# Shaping a minibinder against a putative pterin-4-alpha-carbinolamine dehydratase

Our target is a putative pterin-4-alpha-carbinolamine dehydratase from Bradyrhizobium sp.

Here is its sequence: MVERLSAEARTDALRKLSGWSELDGRDAISRSFTFRDFNEAFGFMTRVALVAEKRDHHPEWRNVYRTVDVVLSTHDAGGVTLLDVELAEAMDAIAASMA

And here is our starting minibinder: GFSEEEKEKIKEDFIKYLEEKSEELKRLVKEAKEGKYPHLSEKEKKRLKRFYEMFDQTYQSAKKYVTQDEMTAEEILVQWPRMKELFEIIKGNV

The predicted pose of the binder on its target:
Amino acid sequence: MVERLSAEARTDALRKLSGWSELDGRDAISRSFTFRDFNEAFGFMTRVALVAEKRDHHPEWRNVYRTVDVVLSTHDAGGVTLLDVELAEAMDAIAASMA
Amino acid sequence: GFSEEEKEKIKEDFIKYLEEKSEELKRLVKEAKEGKYPHLSEKEKKRLKRFYEMFDQTYQSAKKYVTQDEMTAEEILVQWPRMKELFEIIKGNV
Repeated sequence: MVERLSAEARTDALRKLSGWSELDGRDAISRSFTFRDFNEAFGFMTRVALVAEKRDHHPEWRNVYRTVDVVLSTHDAGGVTLLDVELAEAMDAIAASMA
Repeated sequence: GFSEEEKEKIKEDFIKYLEEKSEELKRLVKEAKEGKYPHLSEKEKKRLKRFYEMFDQTYQSAKKYVTQDEMTAEEILVQWPRMKELFEIIKGNV
């Protein structure tokens, strides 16, 4: 099973995830993605959804128009795991490919 | 380009498609909870429910912003195959 990252490992991972930060009061990471318009926000969500389903690891997210607010954590581990880091990296790559 | 009538038809058909698939997923979640798919573990049933929630959120966003003309017919035609793929992946797991 995937284990919750140590505080040191989480800090190291976040150093490489320059748009992500720790969520206050919860062992989770978050990022807000803002796109040019809803077309791009929707395209981001559909691409991420395909990755998430193939990996069986899903984000908590909310979309308001051209913004997608994302929270990543691994419920079964009680916090951030490598699965969250890897999905964050995939989300960053998808967003970058759309710019 | 599409005429205004063609654009409206594309938008209506897309939203109808998403609505129908979201309702189908909701029914699958209910049927799985009722034991109609004995090959599914409890973990797999939870996965199905989380997928439905993600799909329905995507549908609700599309319904809202397509209705407000914030999503073009051209973009719908790009995204519709992806929505179909997403639906087929989960349907194949049931």

All the structures and binding effects we discuss are model predictions, and experiments might show something different.

## 1. L86F

Versus the starting sequence, our first working design, L86F is predicted to bind far worse. L86, on the binder's third helix, rests against the target's A49, L50 and E53. Phenylalanine still reaches A49 and E53 but loses L50, which suggests that a rigid ring fits this helical surface less well than leucine does. We keep L86.

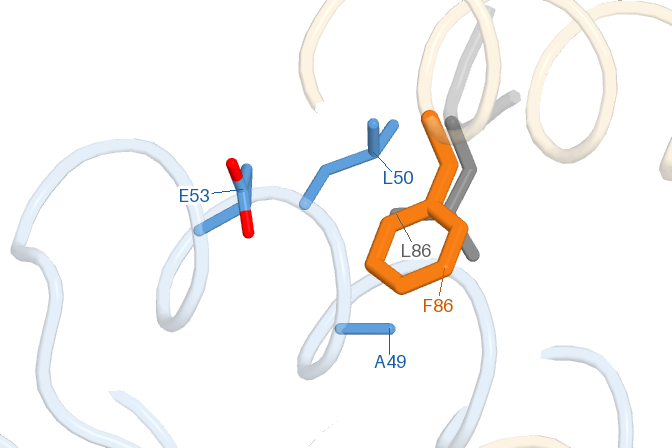
L86F, with the old side chain in gray, the new one in orange, and target residues A49, L50 and E53 in blue. Throughout, dashed lines are the polar contacts of just the one model drawn; only those that persist from model to model count as bonds in the text.

## 2. Y65V, E70N, E75D and Q79I

The mutant with Y65V, E70N, E75D and Q79I is expected to be far less able to bind the target. In the working design, binder Y65 on helix 2 and E70 in the following loop both hydrogen-bond to the target's own Y65. On helix 3, E75 touches target N39, and Q79 hydrogen-bonds to target T46. The mutant cannot be placed reliably, so we cannot tell which replacement hurts. We take none of them.

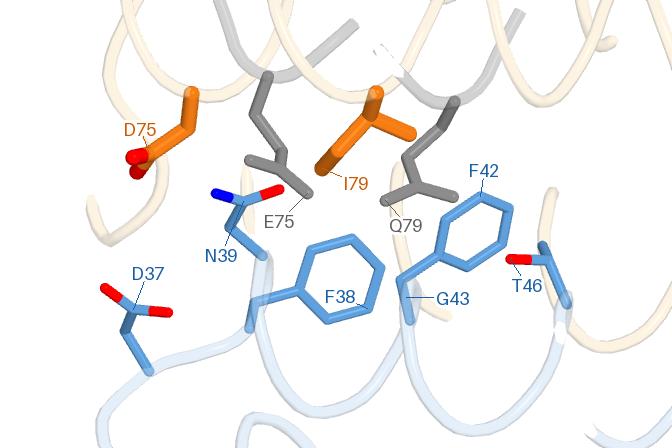
Q79I and E75D beside target residues D37, F38, N39, F42, G43 and T46.

## 3. F14M and R82D

Against the working design, the mutant with F14M and R82D loses heavily on predicted affinity. Binder F14 reaches from helix 1 to target F42, while R82 on helix 3 lies along the target's T46, R47 and L50. You might expect aspartate to suit that neighbouring arginine, but any such attraction evidently fails to rescue this pair. With no trustworthy pose to explain why, we leave both behind.

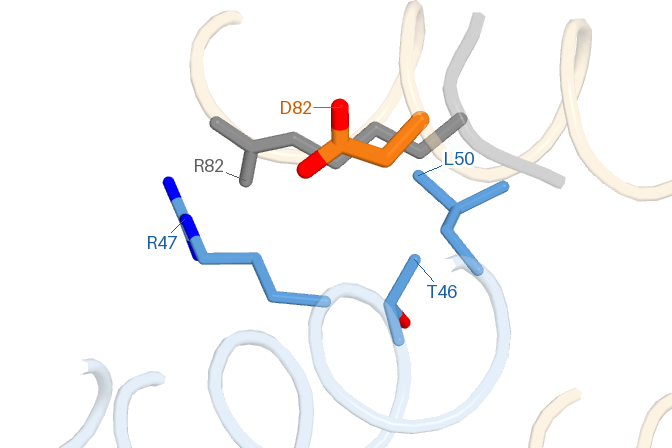
R82D beside target residues T46, R47 and L50.

## 4. F51Y and L82 in place of R82

When F51Y and R82L are applied, binding is predicted to strengthen. On helix 2, the new tyrosine keeps phenylalanine's contact with target E53 and adds hydrogen bonds to the target's D56 and A52 backbone. Binder L82 still lies against target T46 and R47, but no longer puts a positive charge beside that arginine.

Either change could help, although binder T72 loses its hydrogen bond to target N39, and binder E85 its salt bridge to target K54. We carry both replacements forward.

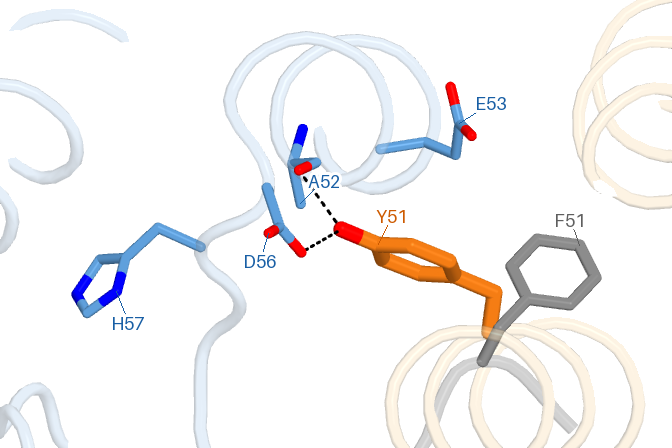
F51Y beside target residues A52, E53, D56 and H57.

## 5. Q79I and I89L

Versus the working design, Q79I with I89L binds far worse in the model. At this stage, binder Q79 hydrogen-bonds to the target's N39 and R47. Isoleucine preserves the packing against target F42, but its side chain cannot make those bonds. Further along helix 3, L89 keeps target E53 and adds K54. The lost polar contacts at 79 look like the likelier cause, though this pair cannot prove it. We drop the mutant.

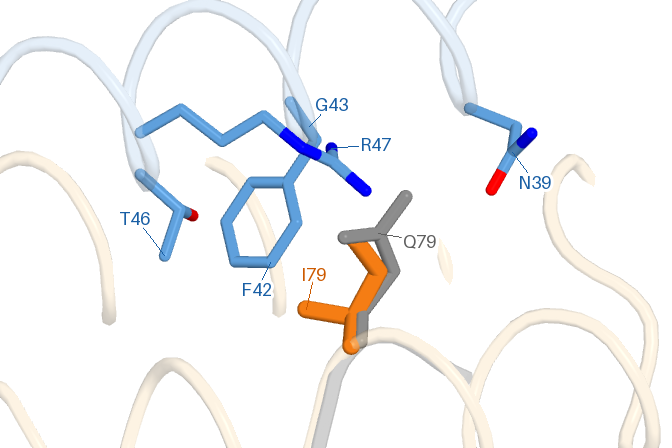
Q79I beside target residues N39, F42, G43, T46 and R47.

## 6. Y51H and I89L

Together, Y51H and I89L are expected to leave this binder better able to bind the target. Histidine gives up target A52 and hydrogen-bonds to both E53 and D56, a plausible match for this acidic patch. Binder L89 again reaches target K54, and its neighbour I90 now touches target E53. We adopt both replacements. Notice that I89L can belong to an improved design, which sharpens our suspicion of Q79I.

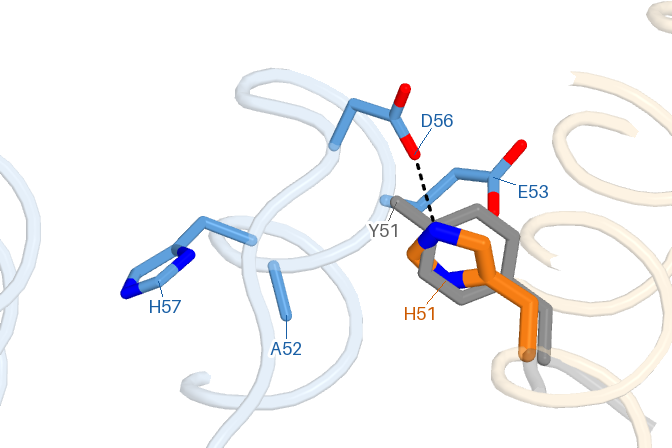
Y51H beside target residues A52, E53, D56 and H57.

## 7. T58Y and L86V

Against the working design, the mutant with T58Y and L86V loses badly on computed affinity. Binder T58, on helix 2, touches target F42. Tyrosine extends that reach to the target's M45, T46, A49 and W61, and hydrogen-bonds to the M45 backbone. Binder V86 retains target A49 and L50.

So the contacts alone do not explain the loss. Perhaps the ring crowds the interface, or valine fills its space less well. We keep neither.

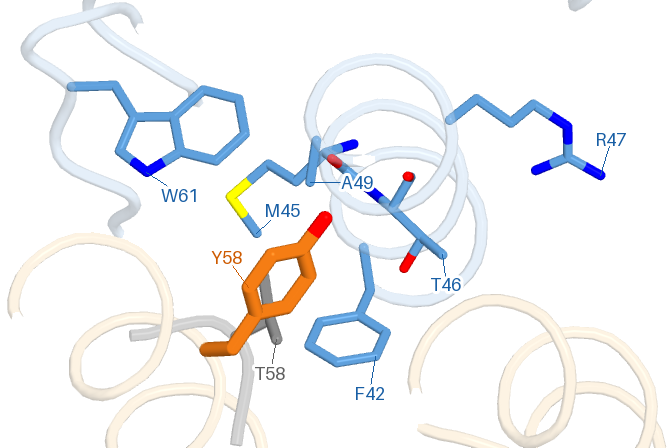
T58Y beside target residues F42, M45, T46, R47, A49 and W61.

## 8. R50M, Q57H, Y65R and L82F

When R50M, Q57H, Y65R and L82F are applied, modelled binding weakens sharply. All four change residues that meet the target. On helix 2, R50 leans on target H58, Q57 hydrogen-bonds to target W61, and Y65 sits against the target's F38 and Y65. On helix 3, L82 covers target T46 and R47. No dependable complex emerges, so the blame stays unassigned and the working design stands.

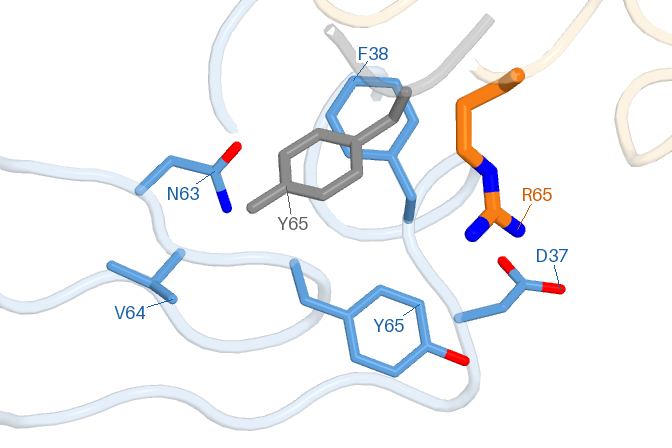
Binder Y65R beside target residues D37, F38, N63, V64 and Y65.

## 9. Y65I and N93R

Versus the working design, Y65I with N93R is predicted to bind far worse. Isoleucine lacks the ring that meets the target's F38 and Y65, and the hydroxyl that can bond to the target backbone. N93R alters a helix 3 residue that hydrogen-bonds to target E53. The pose is uncertain, as it has been whenever binder Y65 changes. That hints at an anchoring role for the tyrosine, and we keep both original residues.

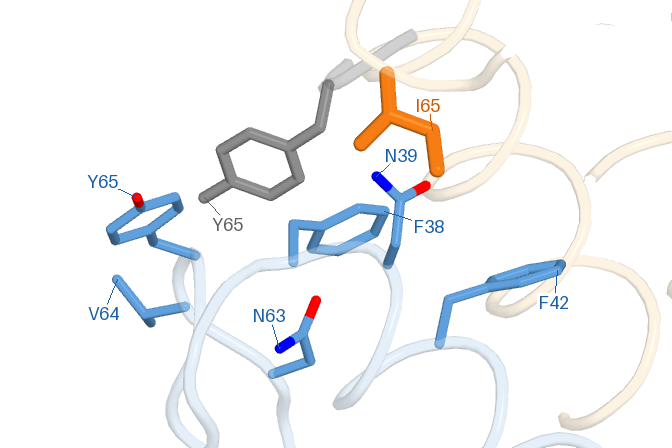
Binder Y65I beside target residues F38, N39, F42, N63, V64 and Y65.

## 10. I90V

I90V is expected to leave this binder about as able to bind the target as before. Both side chains touch target E53 from helix 3, so isoleucine's extra carbon seems to contribute little. Binder R47 also picks up a hydrogen bond to the backbone of target E53, without evident benefit. We stay with I90.

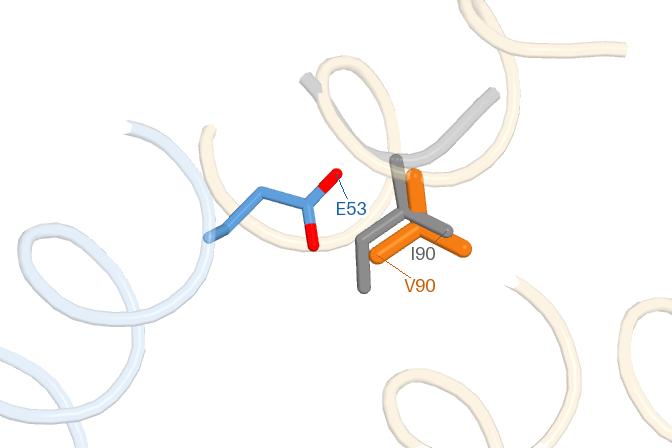
I90V beside target residue E53.

## 11. R47K and E70S

Against the working design, the mutant with R47K and E70S loses on predicted affinity. On binder helix 2, lysine preserves arginine's salt bridge to target D56. In the loop, however, serine only grazes the target, where E70 both packs against and hydrogen-bonds to target Y65. Serine is probably too short, although we cannot clear the lysine. Neither goes forward.

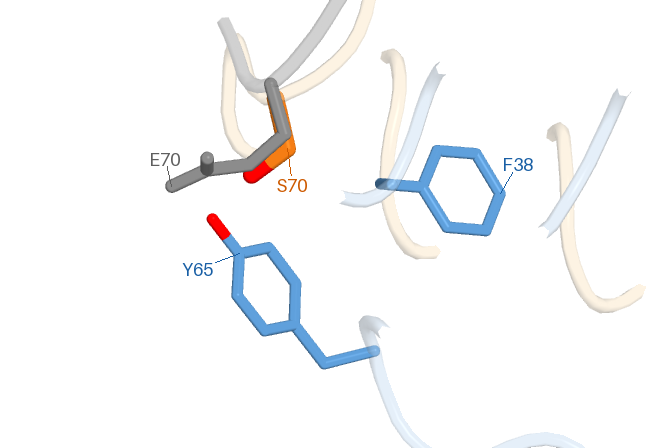
E70S beside target residues F38 and Y65.

## 12. T58L

When T58L is applied, the hold on the target is predicted to strengthen. Leucine keeps threonine's contact with target F42 and also reaches M45. This replacement comes alone, so we can give it the credit. A medium-sized nonpolar side chain appears to suit this hydrophobic patch, where the earlier tyrosine may be too bulky. L58 joins the working design.

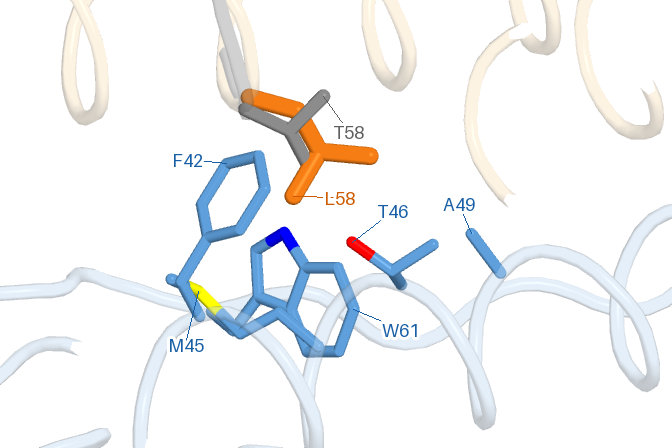
T58L beside target residues F42, M45, T46, A49 and W61.

## 13. G1S, H51S, Q79N and L89A

Versus the working design, the mutant with G1S, H51S, Q79N and L89A binds better in the model. Binder residue 1 makes no lasting target contact either way. S51 keeps the hydrogen bonds that histidine by now makes to target E53 and H58, but loses D56. Binder N79 preserves the bond to target N39 and the packing against F42, while A89 largely withdraws from target E53 and K54.

Meanwhile, binder R47 gains a salt bridge and a backbone hydrogen bond with target E53. Smaller side chains may let their neighbours settle more favorably, but we cannot single one out. We take all four.

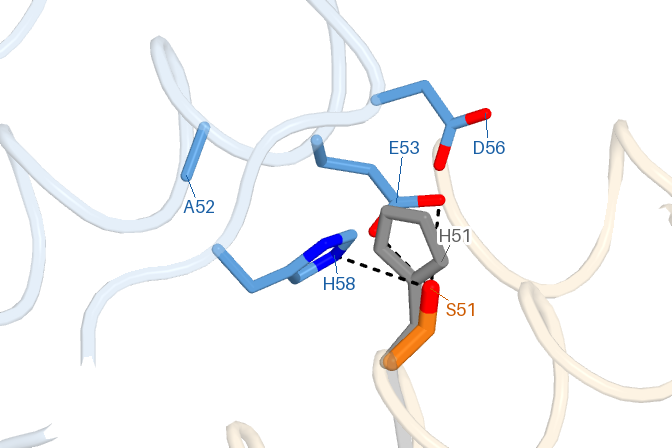
H51S beside target residues A52, E53, D56 and H58.

## 14. E5K, E23N, N79Y and K84E

E5K, E23N, N79Y and K84E together are expected to leave binding roughly as it is. Binder positions 5 and 23 on helix 1, and 84 on helix 3, have no persistent contact with the target. Y79 still hydrogen-bonds to target N39 and touches F42, now adding G43. This position seems tolerant of size as long as hydrogen bonding survives. The working design is unchanged.

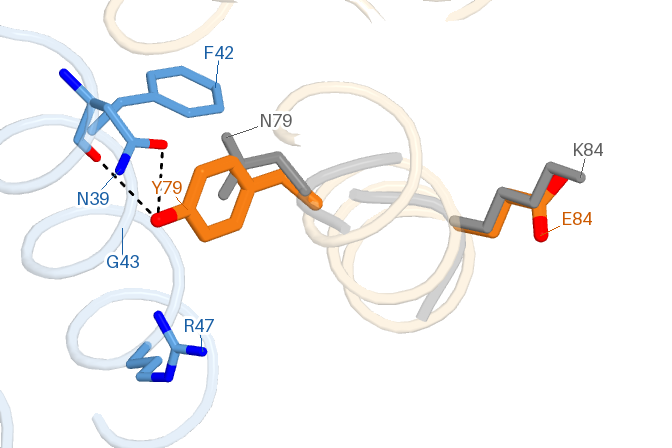
N79Y and K84E, shown with target residues N39, F42, G43 and R47.

## 15. L82A

Against the working design, L82A roughly ties on predicted affinity. Leucine lies against target T46 and R47, whereas alanine merely brushes T46 and L50, so that packing seems dispensable. If R82L helps in the fourth mutant, removing the arginine may matter more than adding the leucine. We keep L82.

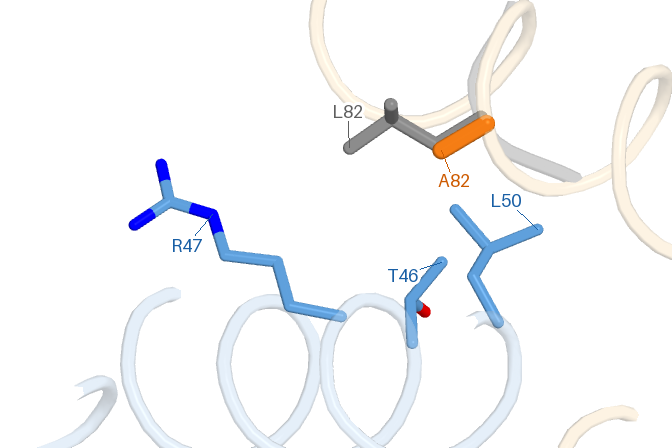
L82A beside target residues T46, R47 and L50.

## 16. F14W, M54F, A89K and N93H

When F14W, M54F, A89K and N93H are applied, binding is expected to weaken. Binder W14 keeps target F42, H93 keeps the hydrogen bond to target E53, and K89 reaches target L50. On helix 2, F54 adds the target's P59 and W61 to methionine's contacts with A49 and H58.

But binder R47 loses its salt bridge to target E53, and S51 its bond to target H58. Added bulk may disturb that polar network. We pass over this mutant.

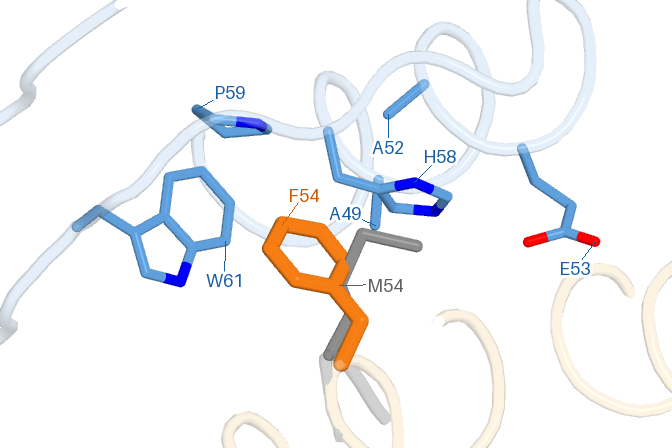
M54F beside target residues A49, A52, E53, H58, P59 and W61.

## 17. S51D, Y65I, M83R and I90T

Versus the working design, the mutant with S51D, Y65I, M83R and I90T is predicted to bind far worse. It has no reliable pose, so we reason from the old contacts. S51D puts an acid near target E53, Y65I removes the suspected anchor, and M83R brings charge where methionine meets target F42 and T46. I90T shortens a side chain touching target E53. Several of these could hurt, and we retain none.

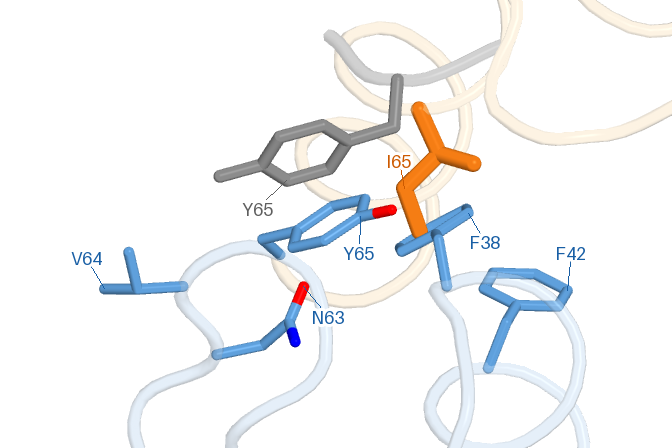
Binder Y65I, with the mutant laid onto the earlier design's pose, beside target residues F38, F42, N63, V64 and Y65.

## 18. A62V

A62V is expected to leave this binder about equally able to bind the target. Valine, like alanine, touches target F42 from helix 2, but binder F14 loses its contact with that same ring. The larger side chain may simply trade one patch of packing for another. We keep A62.

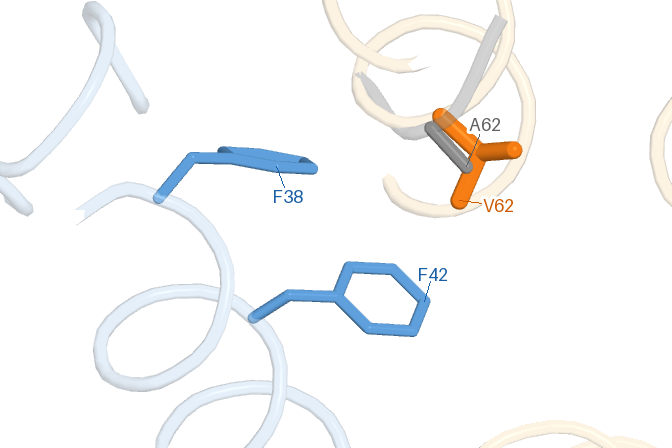
A62V beside target residues F38 and F42.

## What this target wants

Our best design is the thirteenth mutant, predicted to bind far better than the start, with a confidently modelled interface. Relative to the start, it carries G1S, F51S, T58L, Q79N, R82L and I89A.

Here is its sequence: SFSEEEKEKIKEDFIKYLEEKSEELKRLVKEAKEGKYPHLSEKEKKRLKRSYEMFDQLYQSAKKYVTQDEMTAEEILVNWPLMKELFEAIKGNV

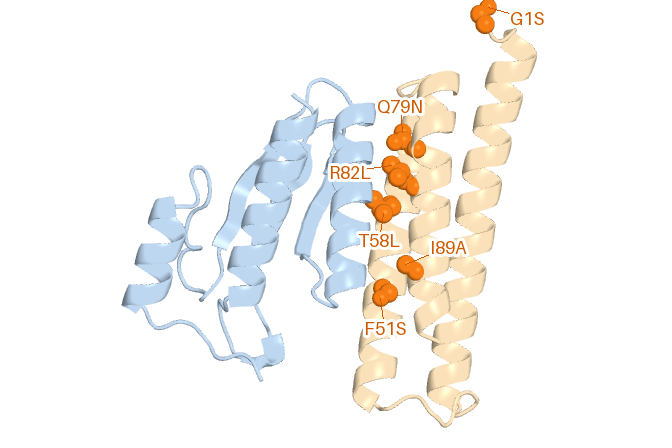
The whole final complex, with the target in pale blue, the binder in pale orange, and side chains that differ from the start as orange spheres.

So what do the predictions favor? First, they favor nonpolar packing along the target's helix. Binder F14, L58, A62, M71 and M83 surround target F42, while M54 and L86 cover target A49. The clearest evidence is for leucine, over threonine at 58 and over phenylalanine at 86.

Second, they favor keeping binder Y65 and E70 against the target's F38 and Y65, with a side chain at binder position 79 that can hydrogen-bond to target N39. Third, they favor polar partners for the target's E53, D56 and H58, including a positive residue at binder position 47 and a compact hydrogen-bonding one at 51. Both preferences are inferred from combined replacements.

Binder positions 62 and 90 tolerate valine, and 82 and 89 tolerate alanine. What the predictions warn against is extra aromatic bulk at 86, and possibly at 54 and 58, along with combinations that put isoleucine at 79, shorten E70 or remove the binder's Y65.